# Minibinder against an HNH nuclease domain-containing protein: substitution notes

The target is an HNH nuclease domain-containing protein from a Leptospiraceae bacterium; the sequence shown may be one domain of it.

Target sequence: MKKIKLSRGKVAKVDDQDFPLLSEYKWYINENAERTKLYAMRSRLKEEEGKFPGTKVYMHRFIMKVKDKSVAVKHKNGDTLDNRRANLVIVKRKITKK

Starting binder, the first template: SINEMIENEEVRKIIVDITVDKLLKMSDKEIKEYLQDFLMDINSSKYTLELLRKLVEKKPDLPPEIVFVFIGNAEEEFSDKTVKELEKILEKLQ

Predicted complex (target, then binder):
């Protein structure tokens, strides 16, 4: 387990195997609108346009290589700064249509 | 700013009504483009829910993939409660 420094004195927990690639970028804290969750996030690079939804790249989605906007990546233990793969689960949204 | 204006409930309802009326006159492609850009400017869960509820109510034939992209981005921008409400709205699409 390694720690990636974020803004505001926070850290993200990551697996040893993910640390080298993640360390190539500067990561920041992003707080959701209702202030109930903190995420590790960076701005999308110009060359990444079209590869990630929106202008933000979330660390947990980057680790799990989830670019599909119909898919969520959730934190099993509820700690949204714990980005070890064992704590990450991919969840498909159910759309029940006729 | 729009984020400041939509904190007031009466103003928010007016903006929602105006916005939905405009979206109903757009093509599905134009609606998709609007929704993809939406979260870049809007931080209000109340506004998001009210807008999408009214849009889906008035346009139940909206292809769900248009809203789907929006909800995927909302996972990190809003609470779990808000995301669940957004999913319920999406389930109403035919």
């Amino acid at each position: 387990m390694k720690k990636i420094k974020l803004s505001r004195g926070k850290v993200a927990k990551v697996d040893d195997q993910d640390f080298p690639l993640l360390s190539e970028y500067k990561w920041y804290i992003n707080e959701n609108a209702e202030r109930t969750k903190l995420y590790a996030m960076r701005s999308r690079l110009k060359e990444e346009e079209g590869k990630f939804p929106g202008t933000k790249v979330y660390m947990h989605r980057f680790i799990m290589k989830v670019k599909d906007k119909s898919v969520a990546v959730k934190h099993k233990n509820g700690d949204t700064l714990d980005n070890r793969r064992a704590n990450l689960v991919i969840v498909k949204r159910k759309i029940t249509k006729k | 700013s729009i984020n400041e204006m939509i904190e007031n409930e009466e103003v928010r309802k007016i903006i929602v009504d105006i916005t939905v009326d405009k979206l109903l006159k757009m093509s599905d492609k134009e609606i998709k483009e609007y929704l993809q850009d939406f979260l870049m400017d809007i931080n209000s869960s109340k506004y998001t829910l009210e807008l999408l509820r009214k849009l889906v109510e008035k346009k139940p034939d909206l292809p769900p993939e248009i809203v789907f992209v929006f909800i995927g981005n909302a996972e990190e921008e809003f609470s779990d409660k808000t995301v669940k409400e957004l999913e319920k709205i999406l389930e109403k699409l035919q």

Everything below, structures and outcomes alike, is computed by a model and has not been tested in the lab.

## N73F + E76N

Both residues sit on binder helix 5. N73 only grazes the target's P53, G54 and K69. E76 is much busier: it rests against the target's Y39, Y58, H60 and R61, hydrogen-bonds to H60 and forms a salt bridge with R61.

Introducing N73F + E76N into the binder is predicted to lower its affinity for the target, so the template stays as it is. F73 makes only slight contact with G54. N76 keeps Y39, Y58 and the H60 hydrogen bond but loses R61, and the backbone hydrogen bond from binder G72 to R61 goes too. A likely reason is that neutral asparagine cannot pair with R61's positive charge, though the two substitutions are not separated here.

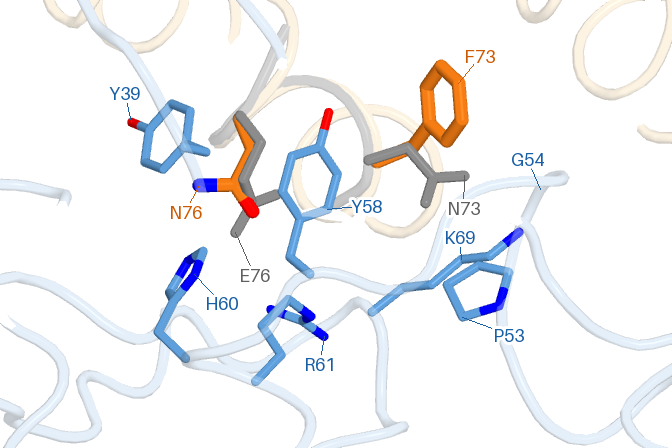
Close-up of N73F and E76N with the target's Y39, P53, G54, Y58, H60, R61 and K69; the old side chains are gray, the new ones orange and the target's residues blue. Each close-up shows one of several predicted models, with close polar atoms joined by dashes; the text follows the consensus of the predictions, so the two can differ.

## I71S + F78Y

Both positions are again on helix 5. I71 lies against the target's R93. F78 covers the target's A33 and E34, and its backbone hydrogen-bonds to K37.

Predicted binding affinity following I71S + F78Y turns out far lower, and the template is kept. The model finds no placement for this mutant that it trusts, so there are no new contacts to read. Serine is smaller and more polar than isoleucine, which may weaken the contact at R93, but the share of each substitution is unknown.

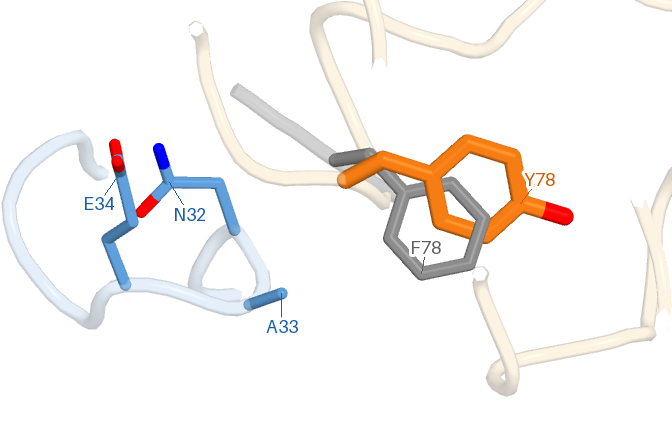
Close-up of F78Y beside the target's N32, A33 and E34.

## N43W + E77Q

N43, in a binder loop, comes only marginally near the target's A33. E77, on helix 5, pairs backbone to backbone with A33, forms a salt bridge with the target's K56 and hydrogen-bonds to Y58.

The N43W + E77Q variant's engagement with the target likely remains steady, and the template does not change. W43 makes light contact with A33 and K56. Q77 holds on to the backbone pairing but loses both K56 and Y58, as expected for the first when a charged side chain becomes neutral. Elsewhere, binder Q94 now touches the target's I95. The contacts do not show why losing a salt bridge costs so little here.

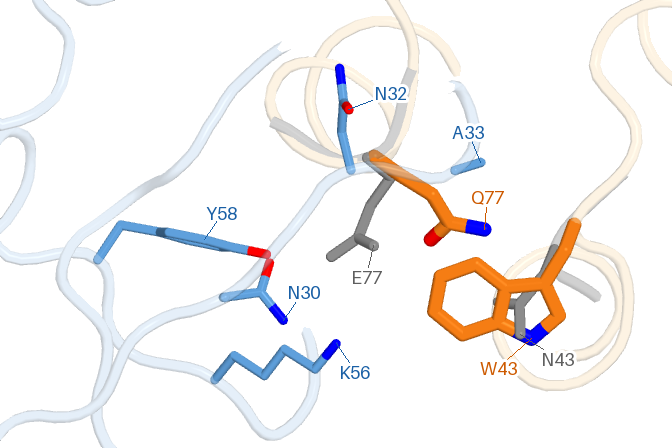
Close-up of N43W and E77Q with the target's N30, N32, A33, K56 and Y58.

## M40G + F68E

M40, on helix 3, leans on the target's T55. F68, on helix 5, covers the target's S70, R93 and I95.

With M40G + F68E, binding is predicted to come out about equal to the template, which therefore stays. G40 has no lasting contact with the target. E68 still touches S70 and I95 but no longer R93, a surprise for an acid near an arginine. It seems that neither original side chain is indispensable in this setting, although opposing effects could also cancel out.

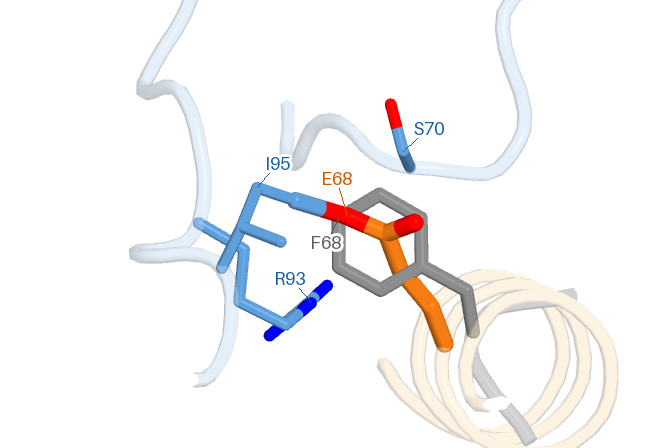
Close-up of F68E with the target's S70, R93 and I95.

## G72I + E76Q

G72, on helix 5, works through its backbone, with one hydrogen bond to the target's R61 and a backbone-to-backbone bond with K69. Its neighbor E76 has the contacts described above, including the salt bridge with R61.

It is G72I + E76Q whose consequences for binding are reported here: binding is predicted to worsen severely. The template is unchanged. No reliable pose emerges, so the new contacts cannot be described. Isoleucine adds bulk where the glycine backbone sits close to the target, and glutamine gives up a charge; either or both may be to blame.

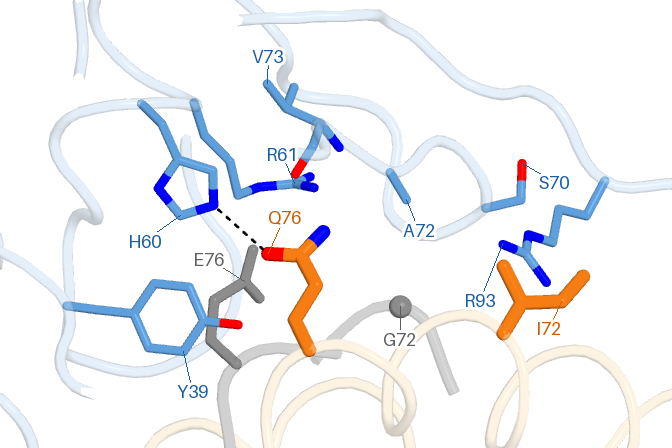
Close-up of G72I and E76Q with the target's Y39, H60, R61, S70, A72, V73 and R93.

## E7K + F68Y

E7, on helix 1, has no lasting contact with the target. F68 has the same contacts with S70, R93 and I95 as before.

Introducing E7K + F68Y into the binder is predicted to keep its affinity for the target about the same, and the template carries on. K7 is as detached as E7 was. Y68 stays against S70 and I95 but leaves R93, and G72's backbone hydrogen bond to R61 disappears. Tyrosine keeps the aromatic ring of phenylalanine, which may be why the swap is tolerated.

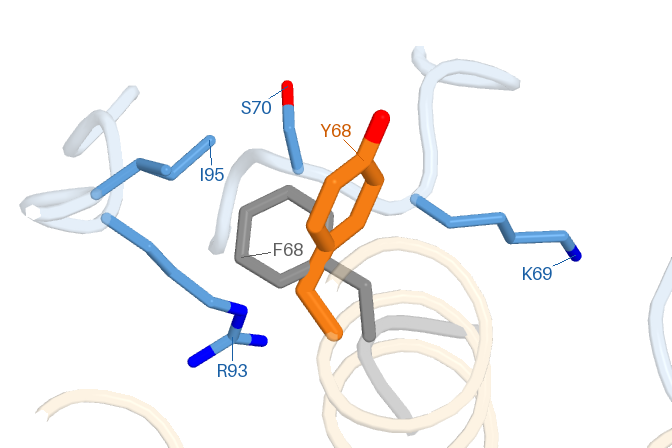
Close-up of F68Y with the target's K69, S70, R93 and I95.

## V69Y + S79T

V69, on helix 5, rests on the target's K69. S79, in the loop after that helix, touches the target's E34 and hydrogen-bonds to it through both backbone and side chain.

Predicted binding affinity following V69Y + S79T turns out lower, so the template remains. The modelled pose is too uncertain to say what either new residue touches. Both replacements are larger than the originals, which may crowd the interface, but the contacts cannot confirm it.

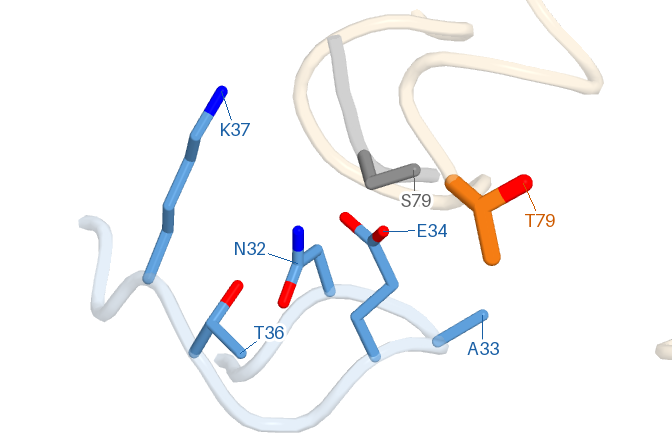
Close-up of S79T with the target's N32, A33, E34, T36 and K37.

## M40E + E77D

M40 touches only the target's T55. E77 has its backbone pairing with A33, its salt bridge with K56 and its hydrogen bond to Y58.

The M40E + E77D variant's engagement with the target likely intensifies, and this mutant becomes the new template. E40 forms a salt bridge with the target's K69, its side chain hydrogen-bonds to the backbone of T55 and K56, and it also lies against G54 and K56. D77 retains every contact of E77. Nearby on helix 3, binder K32 gains a salt bridge with the target's D68, while the side chains of Q36 and D37 bond to the backbone of K69 and G54. Some contacts are lost: G72's bond to R61, E75's touch on A72 and F78's on E34. A negative charge at 40 plausibly suits the nearby lysines, but the pair was changed together.

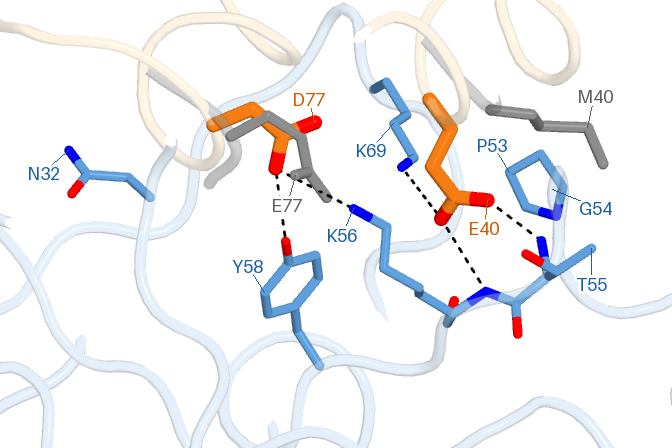
Close-up of M40E and E77D with the target's N32, P53, G54, T55, K56, Y58 and K69.

## P64D

P64 sits on helix 5, where it touches the target's I95.

With P64D, binding is predicted to come out stronger than for the template, and the substitution is carried forward. D64 keeps I95, adds K97, hydrogen-bonds through its side chain to the backbone of T96 and K97, and pairs backbone to backbone with K97. The backbones of Q36 and P60 also gain bonds, to the target's K69 and K97, and E40 gains one to T55. Since this is a single substitution, the predicted gain belongs to it. The likely reason is that aspartate's side chain can hydrogen-bond, whereas proline's cannot.

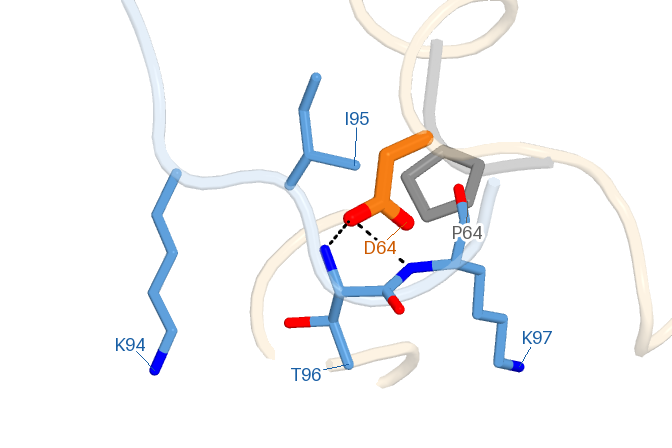
Close-up of P64D with the target's K94, I95, T96 and K97.

## E40Y + D64W

Both acids come from the current template. E40 touches the target's G54, T55 and K56, hydrogen-bonds to T55 and to the backbone of T55 and K56, and salt-bridges K69. D64 has the bonds to T96 and K97 just described.

It is E40Y + D64W whose consequences for binding are reported here: binding is predicted to worsen sharply, and the template stays. The whole pose shifts. Y40 lies over the target's P53, G54, Y58, R61 and K69, and W64 touches T96 and K97. Binder E7 gains a salt bridge with R35, and D41 gains contacts with G54 and T55. Gone are K32's salt bridge with D68 and the backbone bonds from Q36 to K69 and from P60 to K97. Aromatic contact apparently does not make up for two lost negative charges near lysines.

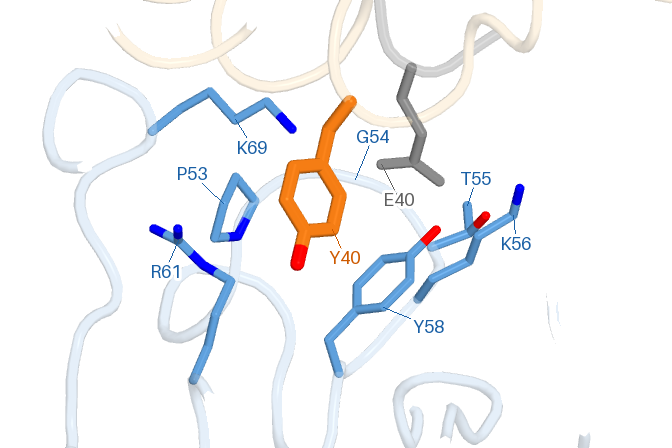
Close-up of E40Y with the target's P53, G54, T55, K56, Y58, R61 and K69.

## E87R

E87, on helix 6, touches the target's R93 and forms a salt bridge with it.

Introducing E87R into the binder is predicted to lower its affinity for the target, so the template is retained. R87 turns to a side-chain hydrogen bond with the backbone of K94. Binder D37 picks up a salt bridge with the target's R44 and contacts with G54 and T55, but K32 loses D68 and Q36 loses both its bonds to K69. The probable cause is repulsion, since an arginine here faces another arginine.

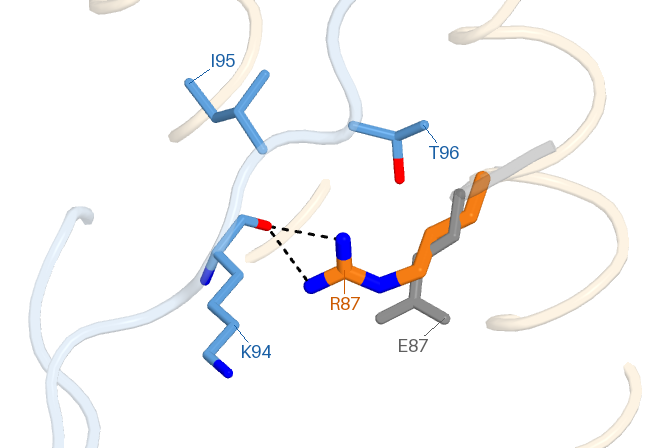
Close-up of E87R, with the old binder laid onto the new pose, and the target's K94, I95 and T96.

## F78P + D80Y

In this template, F78 touches the target's A33 and E34, and its backbone bonds to N32 and K37. D80, at the start of helix 6, forms a salt bridge with K37.

Predicted binding affinity following F78P + D80Y turns out far lower, and the template is kept. P78 is left with a backbone hydrogen bond to T36. Y80 touches T36 and K37 and hydrogen-bonds to K37. Farther away, E40 loses its bond to T55, P60 its backbone bond to K97, and P63 its contact with K98. Tyrosine offers no negative charge to K37, which may explain part of the drop, but proline's share cannot be separated.

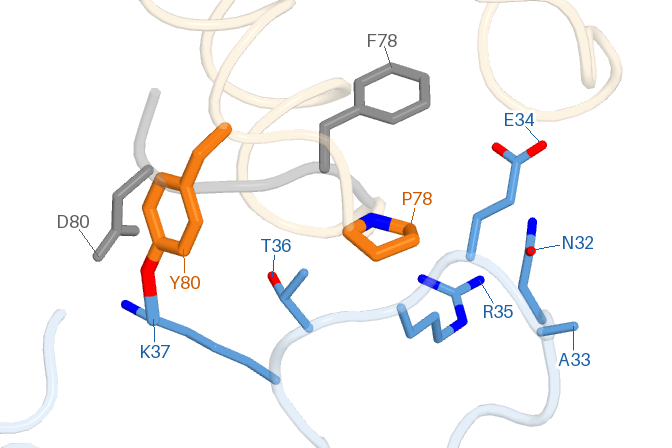
Close-up of F78P and D80Y with the target's N32, A33, E34, R35, T36 and K37.

## F68Y + F78L

F68 still covers the target's S70, R93 and I95. F78 has the contacts with N32, A33, E34 and K37 listed in the previous section.

The F68Y + F78L variant's engagement with the target likely intensifies, and both substitutions enter the template. Y68 keeps all three partners, adds K94, and hydrogen-bonds through its side chain to K94's backbone. L78 retains only the backbone bond to N32. I71 and E87 both let go of R93. Tyrosine's hydroxyl plausibly helps, as phenylalanine has no equivalent group. Still, F68Y alongside E7K made no clear difference in the first template, so the credit stays shared.

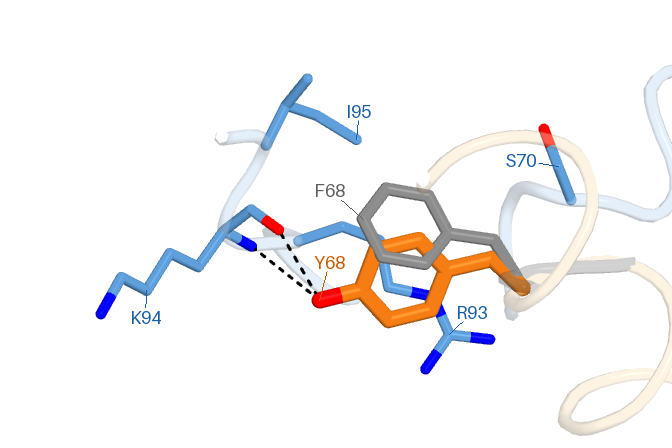
Close-up of F68Y with the target's S70, R93, K94 and I95.

## Y68L + D77M

Y68 has just acquired its K94 bond. D77 pairs with A33's backbone, salt-bridges K56 and hydrogen-bonds to Y58.

With Y68L + D77M, binding is predicted to come out weaker than for the template, which stays in place. L68 still touches S70, R93 and I95 but loses K94. M77 keeps only the backbone pairing with A33. E87 regains its salt bridge with R93, while E76 loses its contact with R61, though not its salt bridge. Neither new side chain can hydrogen-bond or carry a charge, which fits the losses at K94, K56 and Y58.

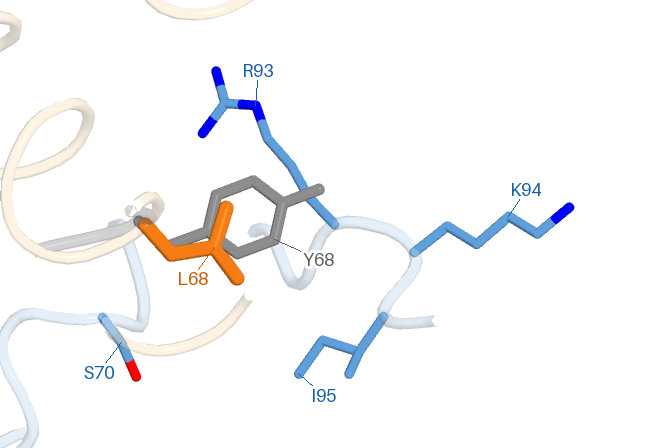
Close-up of Y68L with the target's S70, R93, K94 and I95.

## P60Q + E76Y

P60, in the loop before helix 5, gives a backbone hydrogen bond to the target's K97. E76 touches Y39, Y58 and R61, bonds to H60 and salt-bridges R61.

It is P60Q + E76Y whose consequences for binding are reported here: binding is predicted to worsen greatly, so the template holds. Q60 has no lasting contact. Y76 covers Y39, Y58, H60 and R61 and hydrogen-bonds to R61 and to the backbone of V73, while its own backbone bonds to N30. N43 and S45 gain contacts with N32 and E34, but P63 loses K98 and D64 loses T96. Y76 is well connected yet uncharged, so the missing salt bridge to R61 is a plausible part of the cost.

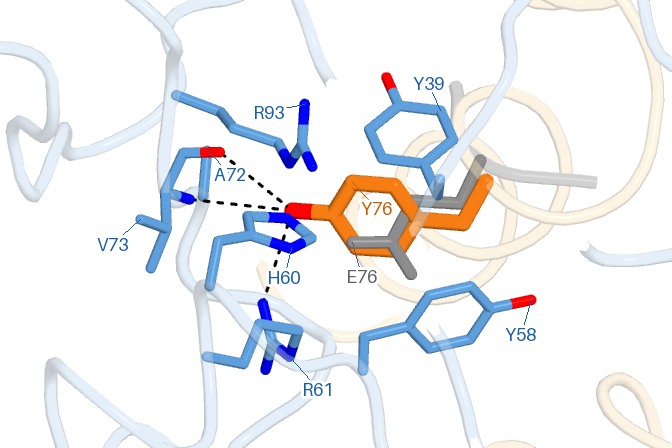
Close-up of E76Y with the target's Y39, Y58, H60, R61, A72, V73 and R93.

## Q94I

Q94 lies in the tail of the binder, where its side chain hydrogen-bonds to the backbone of the target's K94 and touches T96.

Introducing Q94I into the binder is predicted to lower its affinity for the target, and the template is unchanged. I94 still touches T96, but the bond to K94 is gone, and E76 no longer lies against R61. Isoleucine's side chain cannot hydrogen-bond, which probably accounts for the loss at K94.

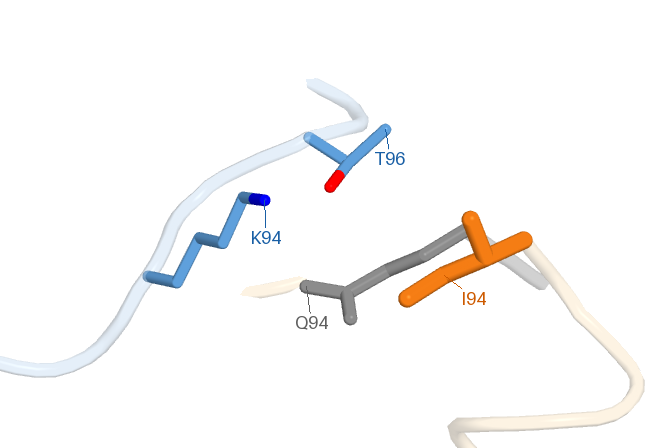
Close-up of Q94I with the target's K94 and T96.

## Q36H + E40K

Both residues are on helix 3. Q36 touches the target's P53 and K69 and bonds to K69's backbone through both its own backbone and its side chain. E40 has its salt bridge with K69 and its bonds around T55 and K56.

Predicted binding affinity following Q36H + E40K turns out far lower, and the template stays. The model cannot settle on a pose, so the new contacts are unknown. Lysine at 40 would bring positive charge toward K56 and K69, a likely source of repulsion, though Q36H may contribute.

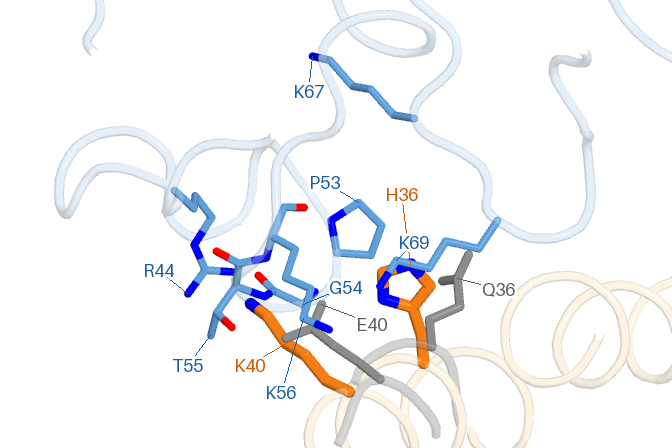
Close-up of Q36H and E40K, with the variant laid onto the earlier design's pose, and the target's R44, P53, G54, T55, K56, K67 and K69.

## K32E + D77A

K32, on helix 3, forms a salt bridge with the target's D68. D77 has its contacts with A33, K56 and Y58.

The K32E + D77A variant's engagement with the target likely fades badly, and the template is kept. Again there is no dependable pose to inspect. Glutamate at 32 would put like charge near D68, and alanine at 77 has nothing to offer K56, so both could plausibly hurt.

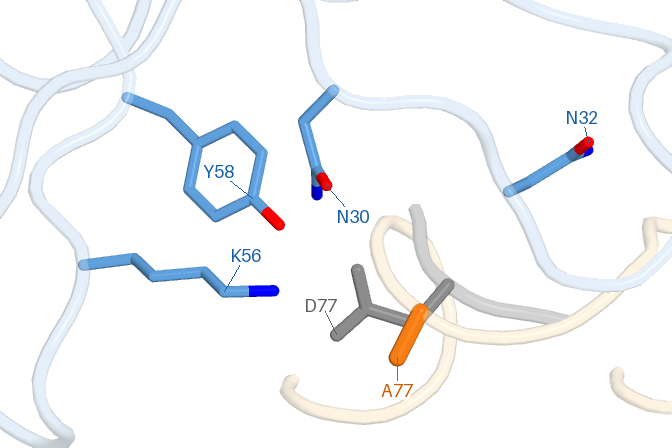
Close-up of D77A with the target's N30, N32, K56 and Y58.

## E40Q + E76K

These two glutamates hold two separate salt bridges, E40 with the target's K69 and E76 with its R61.

With E40Q + E76K, binding is predicted to come out far weaker than for the template, which remains. The modelled placement is not trustworthy enough to describe contacts. Glutamine removes the charge that meets K69, and lysine at 76 would set positive against positive at R61; their shares are unresolved.

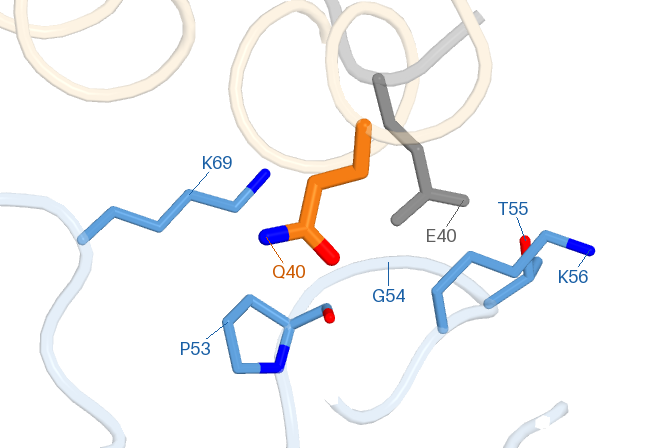
Close-up of E40Q with the target's P53, G54, T55, K56 and K69.

## The final design

The best design overall is the last template, which carries M40E, P64D, F68Y, E77D and F78L. It is predicted to bind far more strongly than the starting binder, with a confidently modelled interface.

Final binder: SINEMIENEEVRKIIVDITVDKLLKMSDKEIKEYLQDFLEDINSSKYTLELLRKLVEKKPDLPDEIVYVFIGNAEEDLSDKTVKELEKILEKLQ

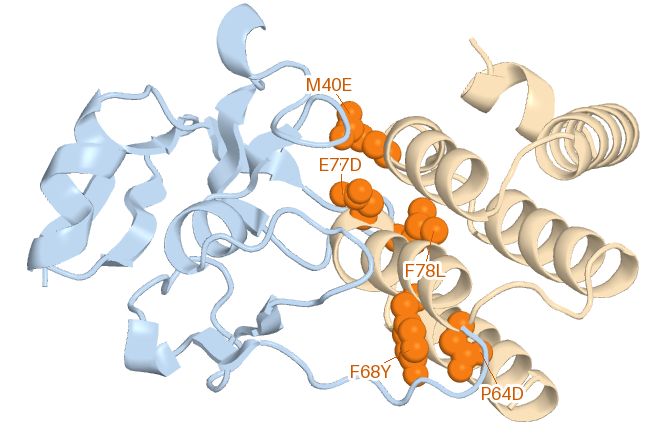
The whole final complex, with the target in pale blue, the binder in pale orange and the side chains that differ from the start as orange spheres.

## What this target wants from a binder

The target's face is rich in lysine and arginine, and the predictions favor a binder that meets it with well-placed acids. At 76, glutamate opposite R61 is the safest choice: asparagine, glutamine, tyrosine and lysine all appear in weaker mutants, though always with a second substitution. At 40, glutamate near K56 and K69 accompanies a gain, while tyrosine, lysine and glutamine accompany large losses, again in pairs. At 77, a short acid suits K56 and Y58; methionine and alanine appear in weaker mutants, yet glutamine came through level in the first template.

The clearest evidence comes from single substitutions. Aspartate at 64 is favored for its bonds to the backbone of T96 and K97. A polar side chain at 94 is favored over isoleucine, and arginine at 87, facing R93, is best avoided.

Position 68 accepts some variety. Tyrosine is the present choice, phenylalanine and glutamate were about level earlier, and leucine appears in a weaker mutant. At 78, leucine is in the best design, while tyrosine and proline appear in much weaker ones. It also seems prudent to keep glycine at 72, lysine at 32 opposite D68, glutamine at 36 and aspartate at 80 opposite K37, although each was tested only alongside another change.

Overall, the predictions favor keeping acids near the target's lysines and arginines, using polar side chains where its backbone is open to hydrogen bonds, and avoiding added positive charge there. Large aromatic side chains are a poor substitute for those acids, even when they make many contacts.